Mutating a nanobody against a UPF0033 domain

The target is a UPF0033 domain-containing protein from Hyphomicrobiales, and the sequence shown may be just one domain of it. The binder is a nanobody (VHH) of 126 residues.

Target sequence: MTDQAFDHLLDTSGLKCPLPVIRARKLIRTMPSGTRLKIICTDPLAEIDIPHMAATDGHKLMGKGREGDQLWYTLQTA

Starting nanobody: DVQLVESGGGLVQAGGSLRLSCAASGFTFSSYDMYWGRQAPGKGREWVSGIDGGGIAKAYASSVKGRFTISRDNAKNTLYLQMNNLKPEDTALYYCVKDALPSDDYGYASPDDDYWGQGTQVTVSS

This is the structural model for those sequences.
Amino acid sequence: MTDQAFDHLLDTSGLKCPLPVIRARKLIRTMPSGTRLKIICTDPLAEIDIPHMAATDGHKLMGKGREGDQLWYTLQTA
Amino acid sequence: DVQLVESGGGLVQAGGSLRLSCAASGFTFSSYDMYWGRQAPGKGREWVSGIDGGGIAKAYASSVKGRFTISRDNAKNTLYLQMNNLKPEDTALYYCVKDALPSDDYGYASPDDDYWGQGTQVTVSS
Repeated sequence: MTDQAFDHLLDTSGLKCPLPVIRARKLIRTMPSGTRLKIICTDPLAEIDIPHMAATDGHKLMGKGREGDQLWYTLQTA
Repeated sequence: DVQLVESGGGLVQAGGSLRLSCAASGFTFSSYDMYWGRQAPGKGREWVSGIDGGGIAKAYASSVKGRFTISRDNAKNTLYLQMNNLKPEDTALYYCVKDALPSDDYGYASPDDDYWGQGTQVTVSS
């Protein structure tokens, strides 16, 4: 699947949940509303945590996928 | 007491490379997320790249992804930015920035509370 356009990339490969969500939330607070953020994760629990964070915080989950051992998510920030 | 001293800037031709360094003191370096910001002449400050305290999670603005690489050496209290394939639009004063809160602190802090160094100038000629 083709990568979606993004304004920022956050690579959390090697981090276990909840650290990817914590890092994403900290980064997002520096961004204007509407910023497109691509997040890369290797912990399989990210499949639960990242969509849950997006829903809780009001971000739109624009896409998701897998490339090898990496899971990726594209959000548009509230 | 916090001190961030950037170095490694200079004049370089388009397509060239520079490596920026930031020597940090006055805080437990490994406990804080760090990032690079930049300010081009007559423009506002722009976030460029960030790295967590452990050096594992890394983030980039899309305009520099694939050309810039952030890293840190926690034993030397030093943050780095390797800049490759430089373009004239990369011309700016580059700042080392310390996050206001420790990496493992999910508490609320305004981005205005981050600590900025004095900057190092990068000029890319066409």

The site on the target comprises a strand from His8 to Asp11, the loops on either side, and a helical stretch bearing Ile22, Arg23, Arg25, Lys26, Leu27, Arg29 and Thr30. Residues are numbered sequentially along each chain, not by an antibody scheme. All structures and outcomes here are computed, not measured, and real binding may differ.

Each variant is built on and compared with the working design, initially the starting nanobody, and replaces it only where stated. Mutations are always in the binder, and residues of the target are marked as such.

1. Problem: In CDR2, Ala59 rests against target Leu10, while Pro111 in CDR3 grazes target Arg29. What do Ala59→Arg and Pro111→Asp do together? Solution: The modelled interface deteriorates, and the nanobody can no longer be placed reliably. A long, charged arginine may fit poorly beside the leucine, or the loop may miss its rigid proline; the pair does not separate these possibilities.

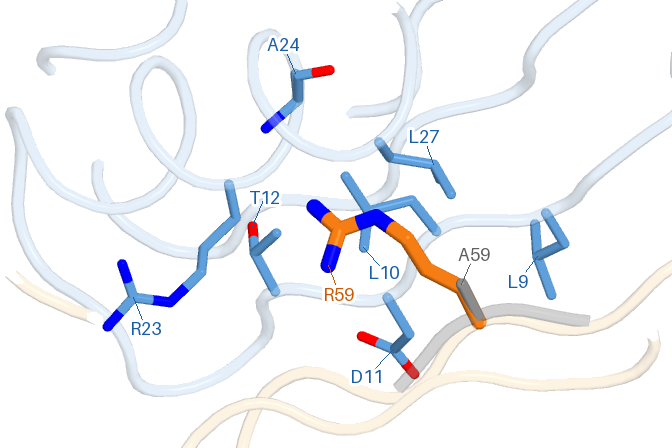
Ala59→Arg, overlaid on the earlier pose near target Leu10 and Leu27, with the old side chain gray, the new one orange and target residues blue. Throughout, dashed lines are the polar contacts of just the one model drawn; the text counts only contacts that most of the models share.

2. Problem: Ala57 in CDR2 lies against target Thr12, and Tyr106 in CDR3 against target Ile22. How does a variant with Ala57→Phe and Tyr106→Leu fare? Solution: It is predicted to impair binding, and its position on the target is uncertain. A phenyl ring may be too large for the alanine's place, though the leucine could also contribute.

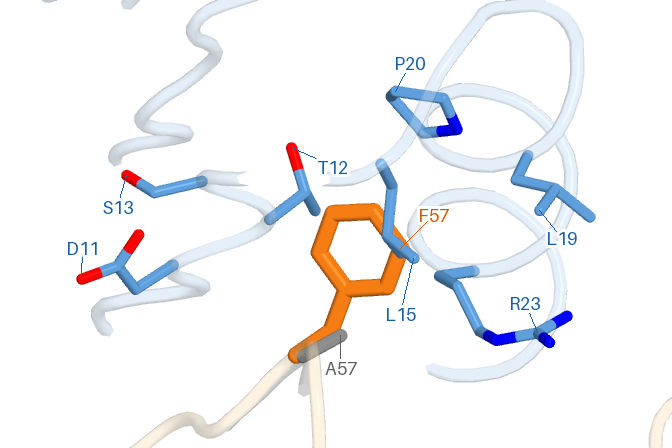
Ala57→Phe, overlaid on the earlier pose near target Thr12, Leu15 and Arg23.

3. Problem: In CDR3, the backbone of Pro102 hydrogen-bonds to target Lys26, which Asp105 just brushes. What follows from Pro102→Leu with Asp105→Arg? Solution: The modelled interface improves, and this becomes the working design. Leu102 keeps the backbone bond, and Arg105 only skims target Ile22 and Lys26. Binder Asp33 now nestles against that lysine, while Ala109 loses a backbone bond to target Arg29. Removing the proline may let the loop settle differently, but the contacts offer no clear cause.

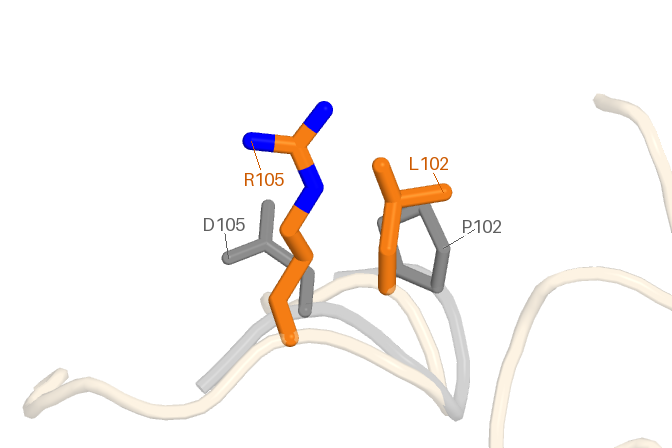
Pro102→Leu and Asp105→Arg, with no target residue near enough to draw.

4. Problem: Arg105 has only glancing contact with target Ile22 and Lys26. What happens on reverting it, Arg105→Asp? Solution: Predicted binding is about the same, so the working design keeps Arg105. The aspartate brushes target Lys26, and binder Leu101 loses a backbone bond to that lysine. Since reversing the charge matters so little, Leu102 probably accounts for the previous gain.

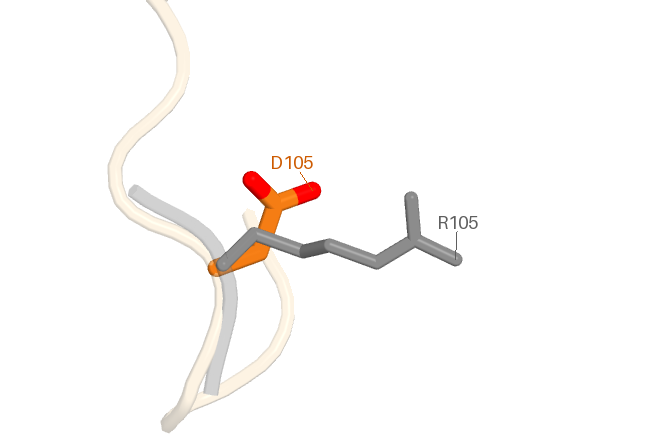
Arg105→Asp, with no target residue in drawing range.

5. Problem: Ala109 and Ser110 in CDR3 both lightly touch target Arg29. What is the effect of Ala109→Tyr and Ser110→Asn? Solution: The modelled interface deteriorates sharply, leaving no dependable pose. Both side chains grow, so this part of the loop may lack room, although neither mutation is tested alone.

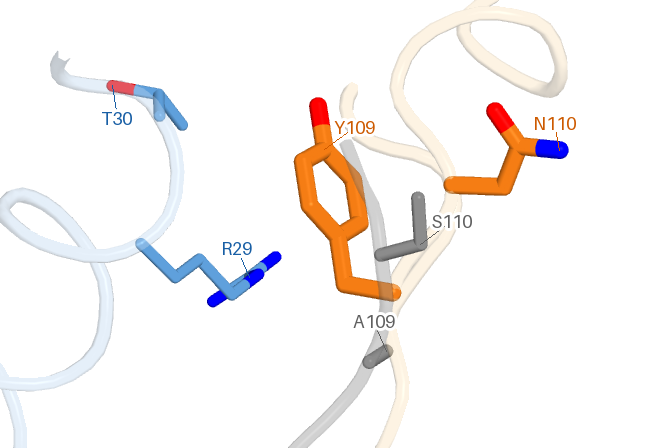
Ala109→Tyr and Ser110→Asn beside target Arg29 and Thr30.

6. Problem: In the working design, Tyr106 lies against target Ile22 and Arg25 and hydrogen-bonds to the latter. What does Tyr106→Gln do? Solution: Predicted binding hardly changes, and the tyrosine stays. Glutamine only grazes the same residues, which suggests that the ring and its hydrogen bond are dispensable here.

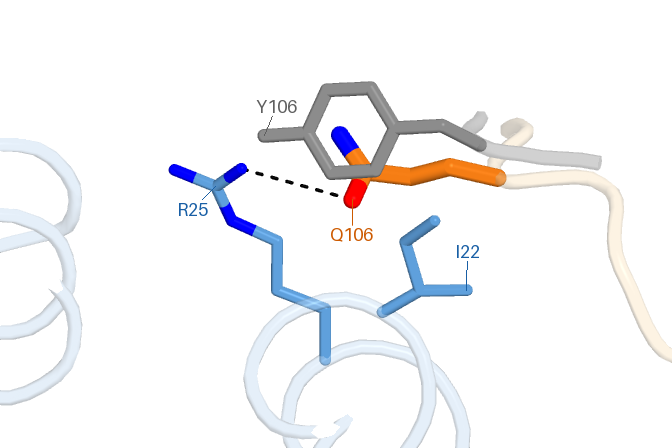
Tyr106→Gln beside target Ile22 and Arg25.

7. Problem: Tyr106 meets target Ile22 and Arg25, and Pro111 now rests on target Thr30. How do Tyr106→His and Pro111→Ala turn out? Solution: The pair is predicted to impair binding severely, and no trustworthy arrangement emerges. Because position 106 tolerates glutamine, suspicion falls on losing the proline, which may hold the loop in shape. Histidine is not ruled out, however.

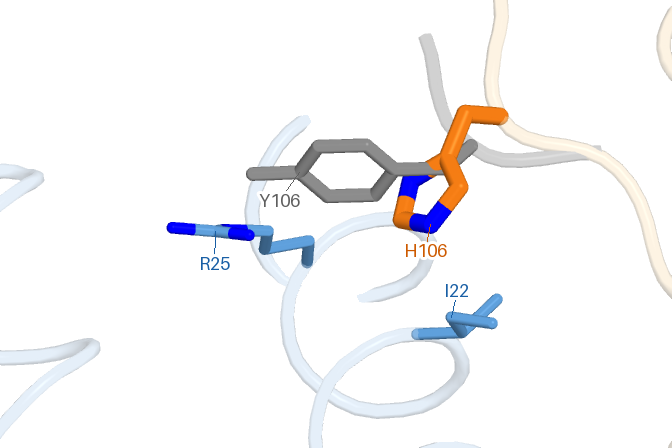
Tyr106→His with target Ile22 and Arg25.

8. Problem: The backbone of Ser103 in CDR3 hydrogen-bonds to target Arg23, and Ala109 skims target Arg29. What comes of Ser103→Ala with Ala109→Tyr? Solution: A large deterioration of the modelled interface follows, with the placement left uncertain. Tyr109 is shared with variant 5, making bulk there a plausible cause, but losing the serine hydroxyl could matter too.

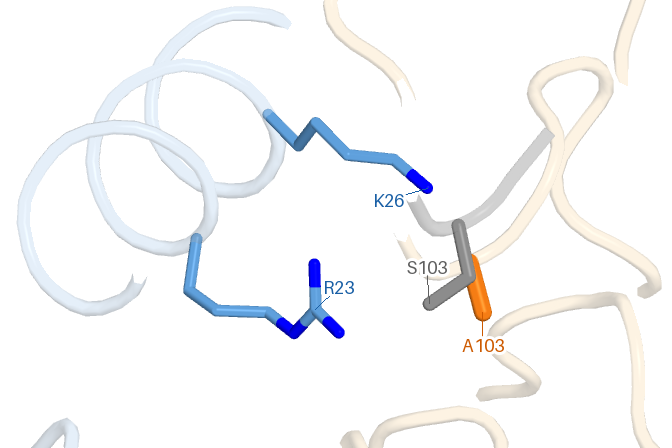
Ser103→Ala near target Arg23 and Lys26.

9. Problem: Ala59 contacts target Leu10, and Asp99 in CDR3 forms salt bridges with target Lys26 and Arg29. What about Ala59→Ile with Asp99→Tyr? Solution: Predicted binding is greatly impaired, and the model cannot settle on a pose. Tyrosine cannot supply the negative charge for those bridges, and branched isoleucine may crowd the target strand. Either could be responsible.

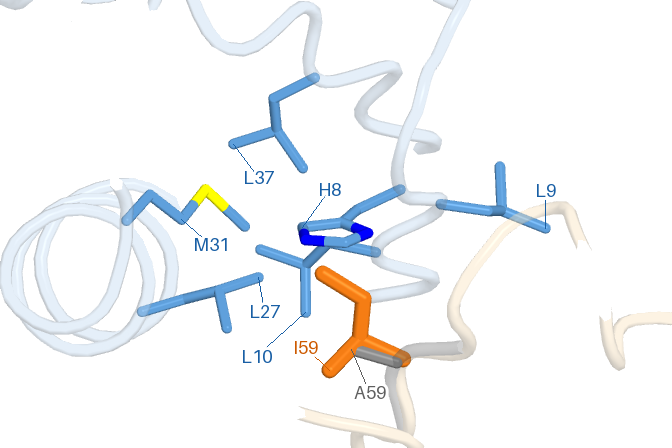
Ala59→Ile, overlaid on the earlier pose near target Leu10, Leu27 and Met31.

10. Problem: Asp52 in CDR2 sits against target Arg23 in a salt bridge, and Tyr106 contacts target Ile22 and Arg25. What results from Asp52→Trp and Tyr106→Glu? Solution: The modelled interface deteriorates and has no reliable geometry. Exchanging the arginine's charged partner for a bulky, neutral indole seems the likelier cause, though the glutamate's part is unknown.

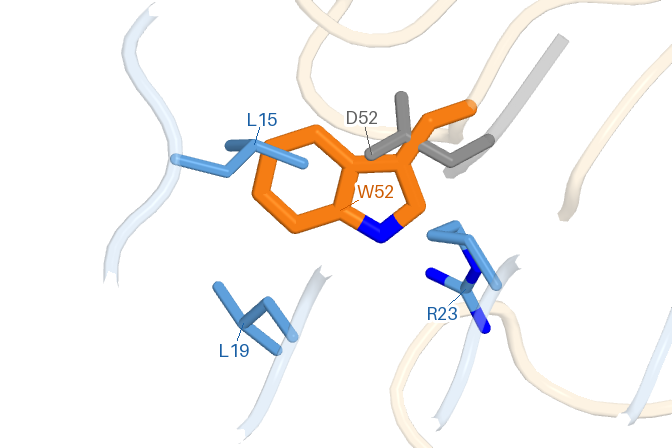
Asp52→Trp near target Leu15, Leu19 and Arg23.

11. Problem: Ile56 in CDR2 leans on target Leu15, whereas Tyr108 in CDR3 makes no consistent contact with the target. How do Ile56→Leu and Tyr108→Ala affect the design? Solution: They are predicted to impair binding. Leu56 still meets target Leu15 and Ala108 remains unengaged, but binder Tyr106 comes away from target Ile22. Tyr108 may help support the loop, or leucine may fit less snugly; the contacts do not decide it.

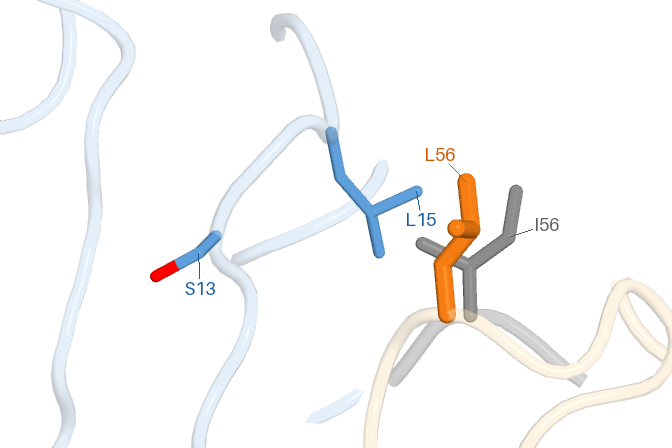
Ile56→Leu beside target Ser13 and Leu15.

12. Problem: Asp99 pairs with the positive charges of target Lys26 and Arg29. What does Asp99→Gln do alone? Solution: The modelled interface deteriorates markedly, and the nanobody has no convincing placement. Glutamine is polar but neutral, and a little longer. Together with the tyrosine in variant 9, this suggests that the position needs a short, negatively charged side chain.

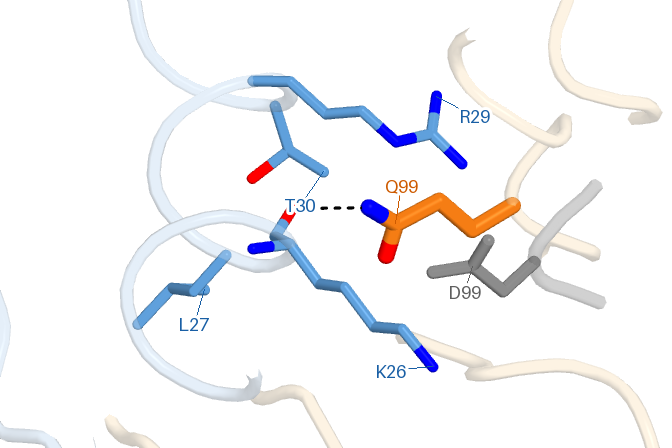
Asp99→Gln among target Lys26, Leu27, Arg29 and Thr30.

13. Problem: Lys58 in CDR2 bonds backbone to backbone with target Asp11, and Asp114 in CDR3 now forms a salt bridge with target Arg29. What is expected of Lys58→Val with Asp114→Ser? Solution: Predicted binding suffers badly, with no secure pose. Valine could in principle keep a backbone bond, whereas serine cannot keep a salt bridge. That points tentatively to Asp114, although the lysine side chain may matter as well.

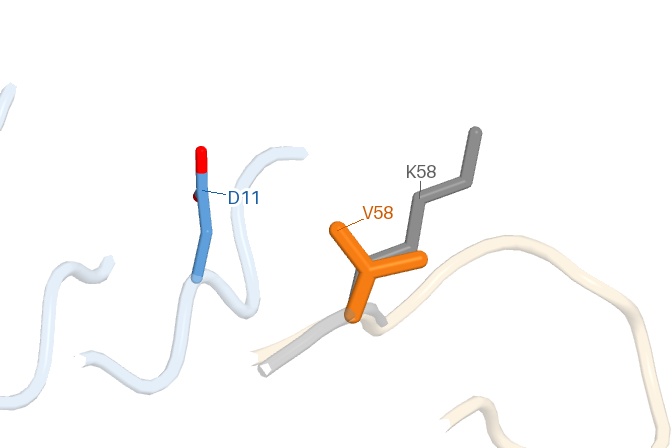
Lys58→Val, overlaid on the earlier pose beside target Asp11.

14. Problem: Ser103 reaches target Arg23 through a backbone hydrogen bond. How does Ser103→Asn fare? Solution: This single mutation is predicted to impair binding severely, and the pose becomes unreliable. A backbone contact does not explain such sensitivity; the side chain may influence how the loop turns.

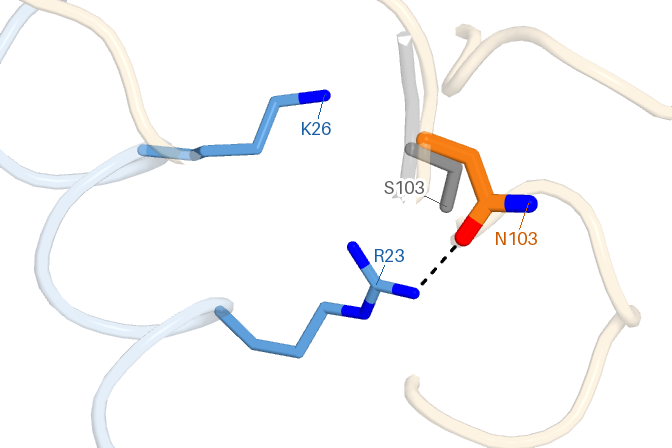
Ser103→Asn near target Arg23 and Lys26.

15. Problem: Asp33 in CDR1 lies against target Lys26 in a salt bridge, and Ser103 bonds to target Arg23. What happens with Asp33→Val and Ser103→Asp? Solution: The modelled interface is about as good as before, so neither is kept. Val33 still rests on target Lys26, without the bridge, and Asp103 makes no lasting contact. Binder Asp99 and Leu101 lose their bonds to that lysine, while framework Trp47 leaves target Leu27 to hydrogen-bond with target Thr30 and touch target Met31. This shift may offset the losses. Size alone evidently cannot explain the asparagine result, since aspartate is similarly large.

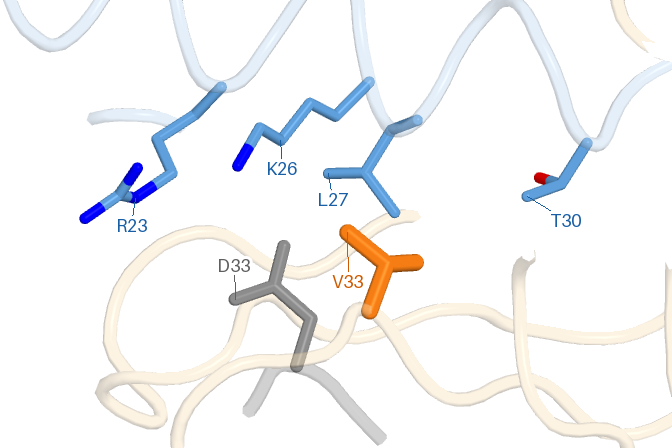
Asp33→Val among target Arg23, Lys26, Leu27 and Thr30.

16. Problem: Arg105 skims target Ile22 and Lys26, and Gly107 in CDR3 has no regular target contact. What do Arg105→Asp and Gly107→Glu do together? Solution: They are predicted to improve binding, and both enter the working design. Asp105 makes a backbone hydrogen bond to target Lys26, while Glu107 finds no steady partner. The reversion alone made little difference in variant 4, so the glutamate probably matters, perhaps by making the loop more negative opposite the positively charged helix.

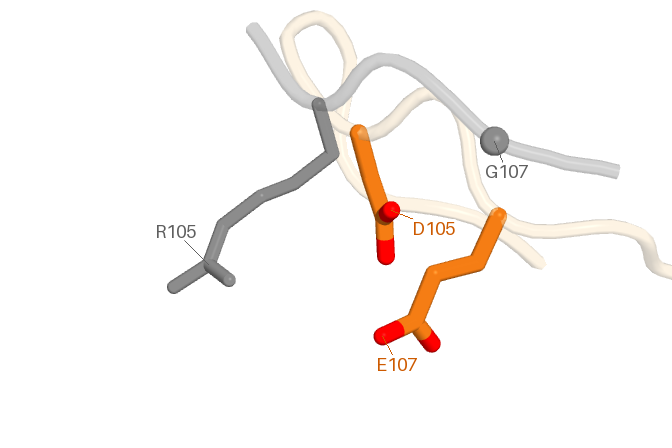
Arg105→Asp and Gly107→Glu, with no target residue close enough to show.

17. Problem: The backbone of Leu102 bonds to target Lys26, and Asp104 in CDR3 grazes target Arg23. What follows from Leu102→Phe with Asp104→Ser? Solution: The modelled interface deteriorates. Both contacts persist, and binder Asp33 even gains a salt bridge with target Arg23, so the contacts do not account for the result. Less negative charge or a bulkier residue in the loop might.

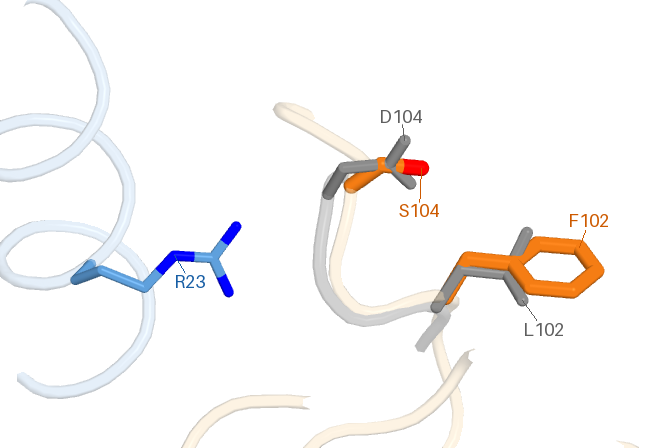
Leu102→Phe and Asp104→Ser with target Arg23.

18. Problem: Ala109 makes only slight contact with target Arg29. What is the effect of Ala109→Gly? Solution: Predicted binding improves, and the glycine joins the working design. It still only brushes target Arg29, but its neighbours engage: Glu107 makes a backbone bond to target Lys26, and Tyr108 lies against that lysine and bonds through its backbone to target Arg29. A smaller, more flexible residue probably lets the loop approach the helix, consistent with the poor showing of both Tyr109 variants.

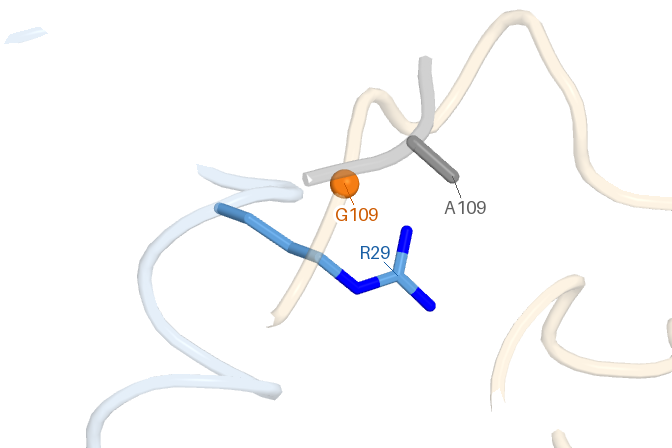
Ala109→Gly beside target Arg29.

19. Problem: Lys58 and Ser103 use their backbones to bond with target Asp11 and Arg23, respectively. How do Lys58→Met and Ser103→Gln turn out? Solution: The pair is predicted to impair binding, and the working design stands. Both backbone bonds survive, and Gln103 also lies against target Arg23 with an added hydrogen bond. However, binder Glu107 loses its bond to target Lys26, and Tyr108 no longer rests on target Lys26 and Arg29. The local gain may come at the expense of the rest of the loop, though the methionine could share the blame.

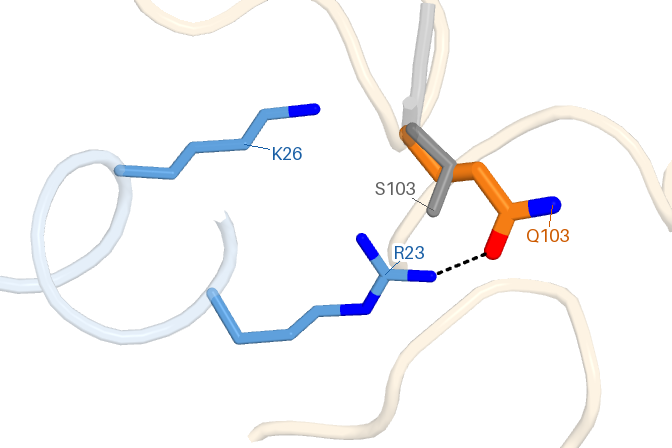
Ser103→Gln near target Arg23 and Lys26.

The best design overall is variant 18, which carries Pro102→Leu, Gly107→Glu and Ala109→Gly, with position 105 back at its original aspartate. Its predicted binding is much improved over the start, although the modelled interface is only moderately confident.

Final nanobody: DVQLVESGGGLVQAGGSLRLSCAASGFTFSSYDMYWGRQAPGKGREWVSGIDGGGIAKAYASSVKGRFTISRDNAKNTLYLQMNNLKPEDTALYYCVKDALLSDDYEYGSPDDDYWGQGTQVTVSS

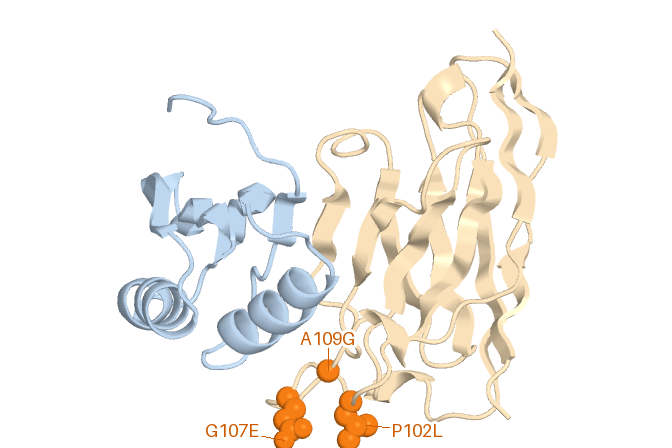
The whole final complex, with the target pale blue, the binder pale orange and the side chains that differ from the start as orange spheres.

Against this target, the predictions favor a binder that holds the strand and the helix together. Along the strand and its adjoining loop, binder Lys58, Tyr60 and Ser62 bond backbone to backbone with target Asp11, Leu9 and Asp7. Framework Trp47 covers target His8 and Leu27, and Ile56 meets target Leu15. Small side chains at binder positions 57 and 59 appear preferable, though larger ones were tried only alongside other mutations.

Facing the basic helix, the predictions favor acidic residues: binder Asp52 and Asp104 pair with target Arg23, and Asp99 and Asp114 with target Arg29. The evidence is most direct for Asp99. In CDR3, they also favor Leu102, Ser103 and Glu107, whose backbones bond to target Lys26 and Arg23, and Gly109, which seems to let Tyr108 lie across target Arg25, Lys26 and Arg29. Position 106 is more forgiving, accepting glutamine as well as tyrosine. The changes to avoid are neutralizing Asp99, placing asparagine at 103 and, less certainly, adding bulk at 109, replacing Pro111 or removing the acids that face the target's arginines.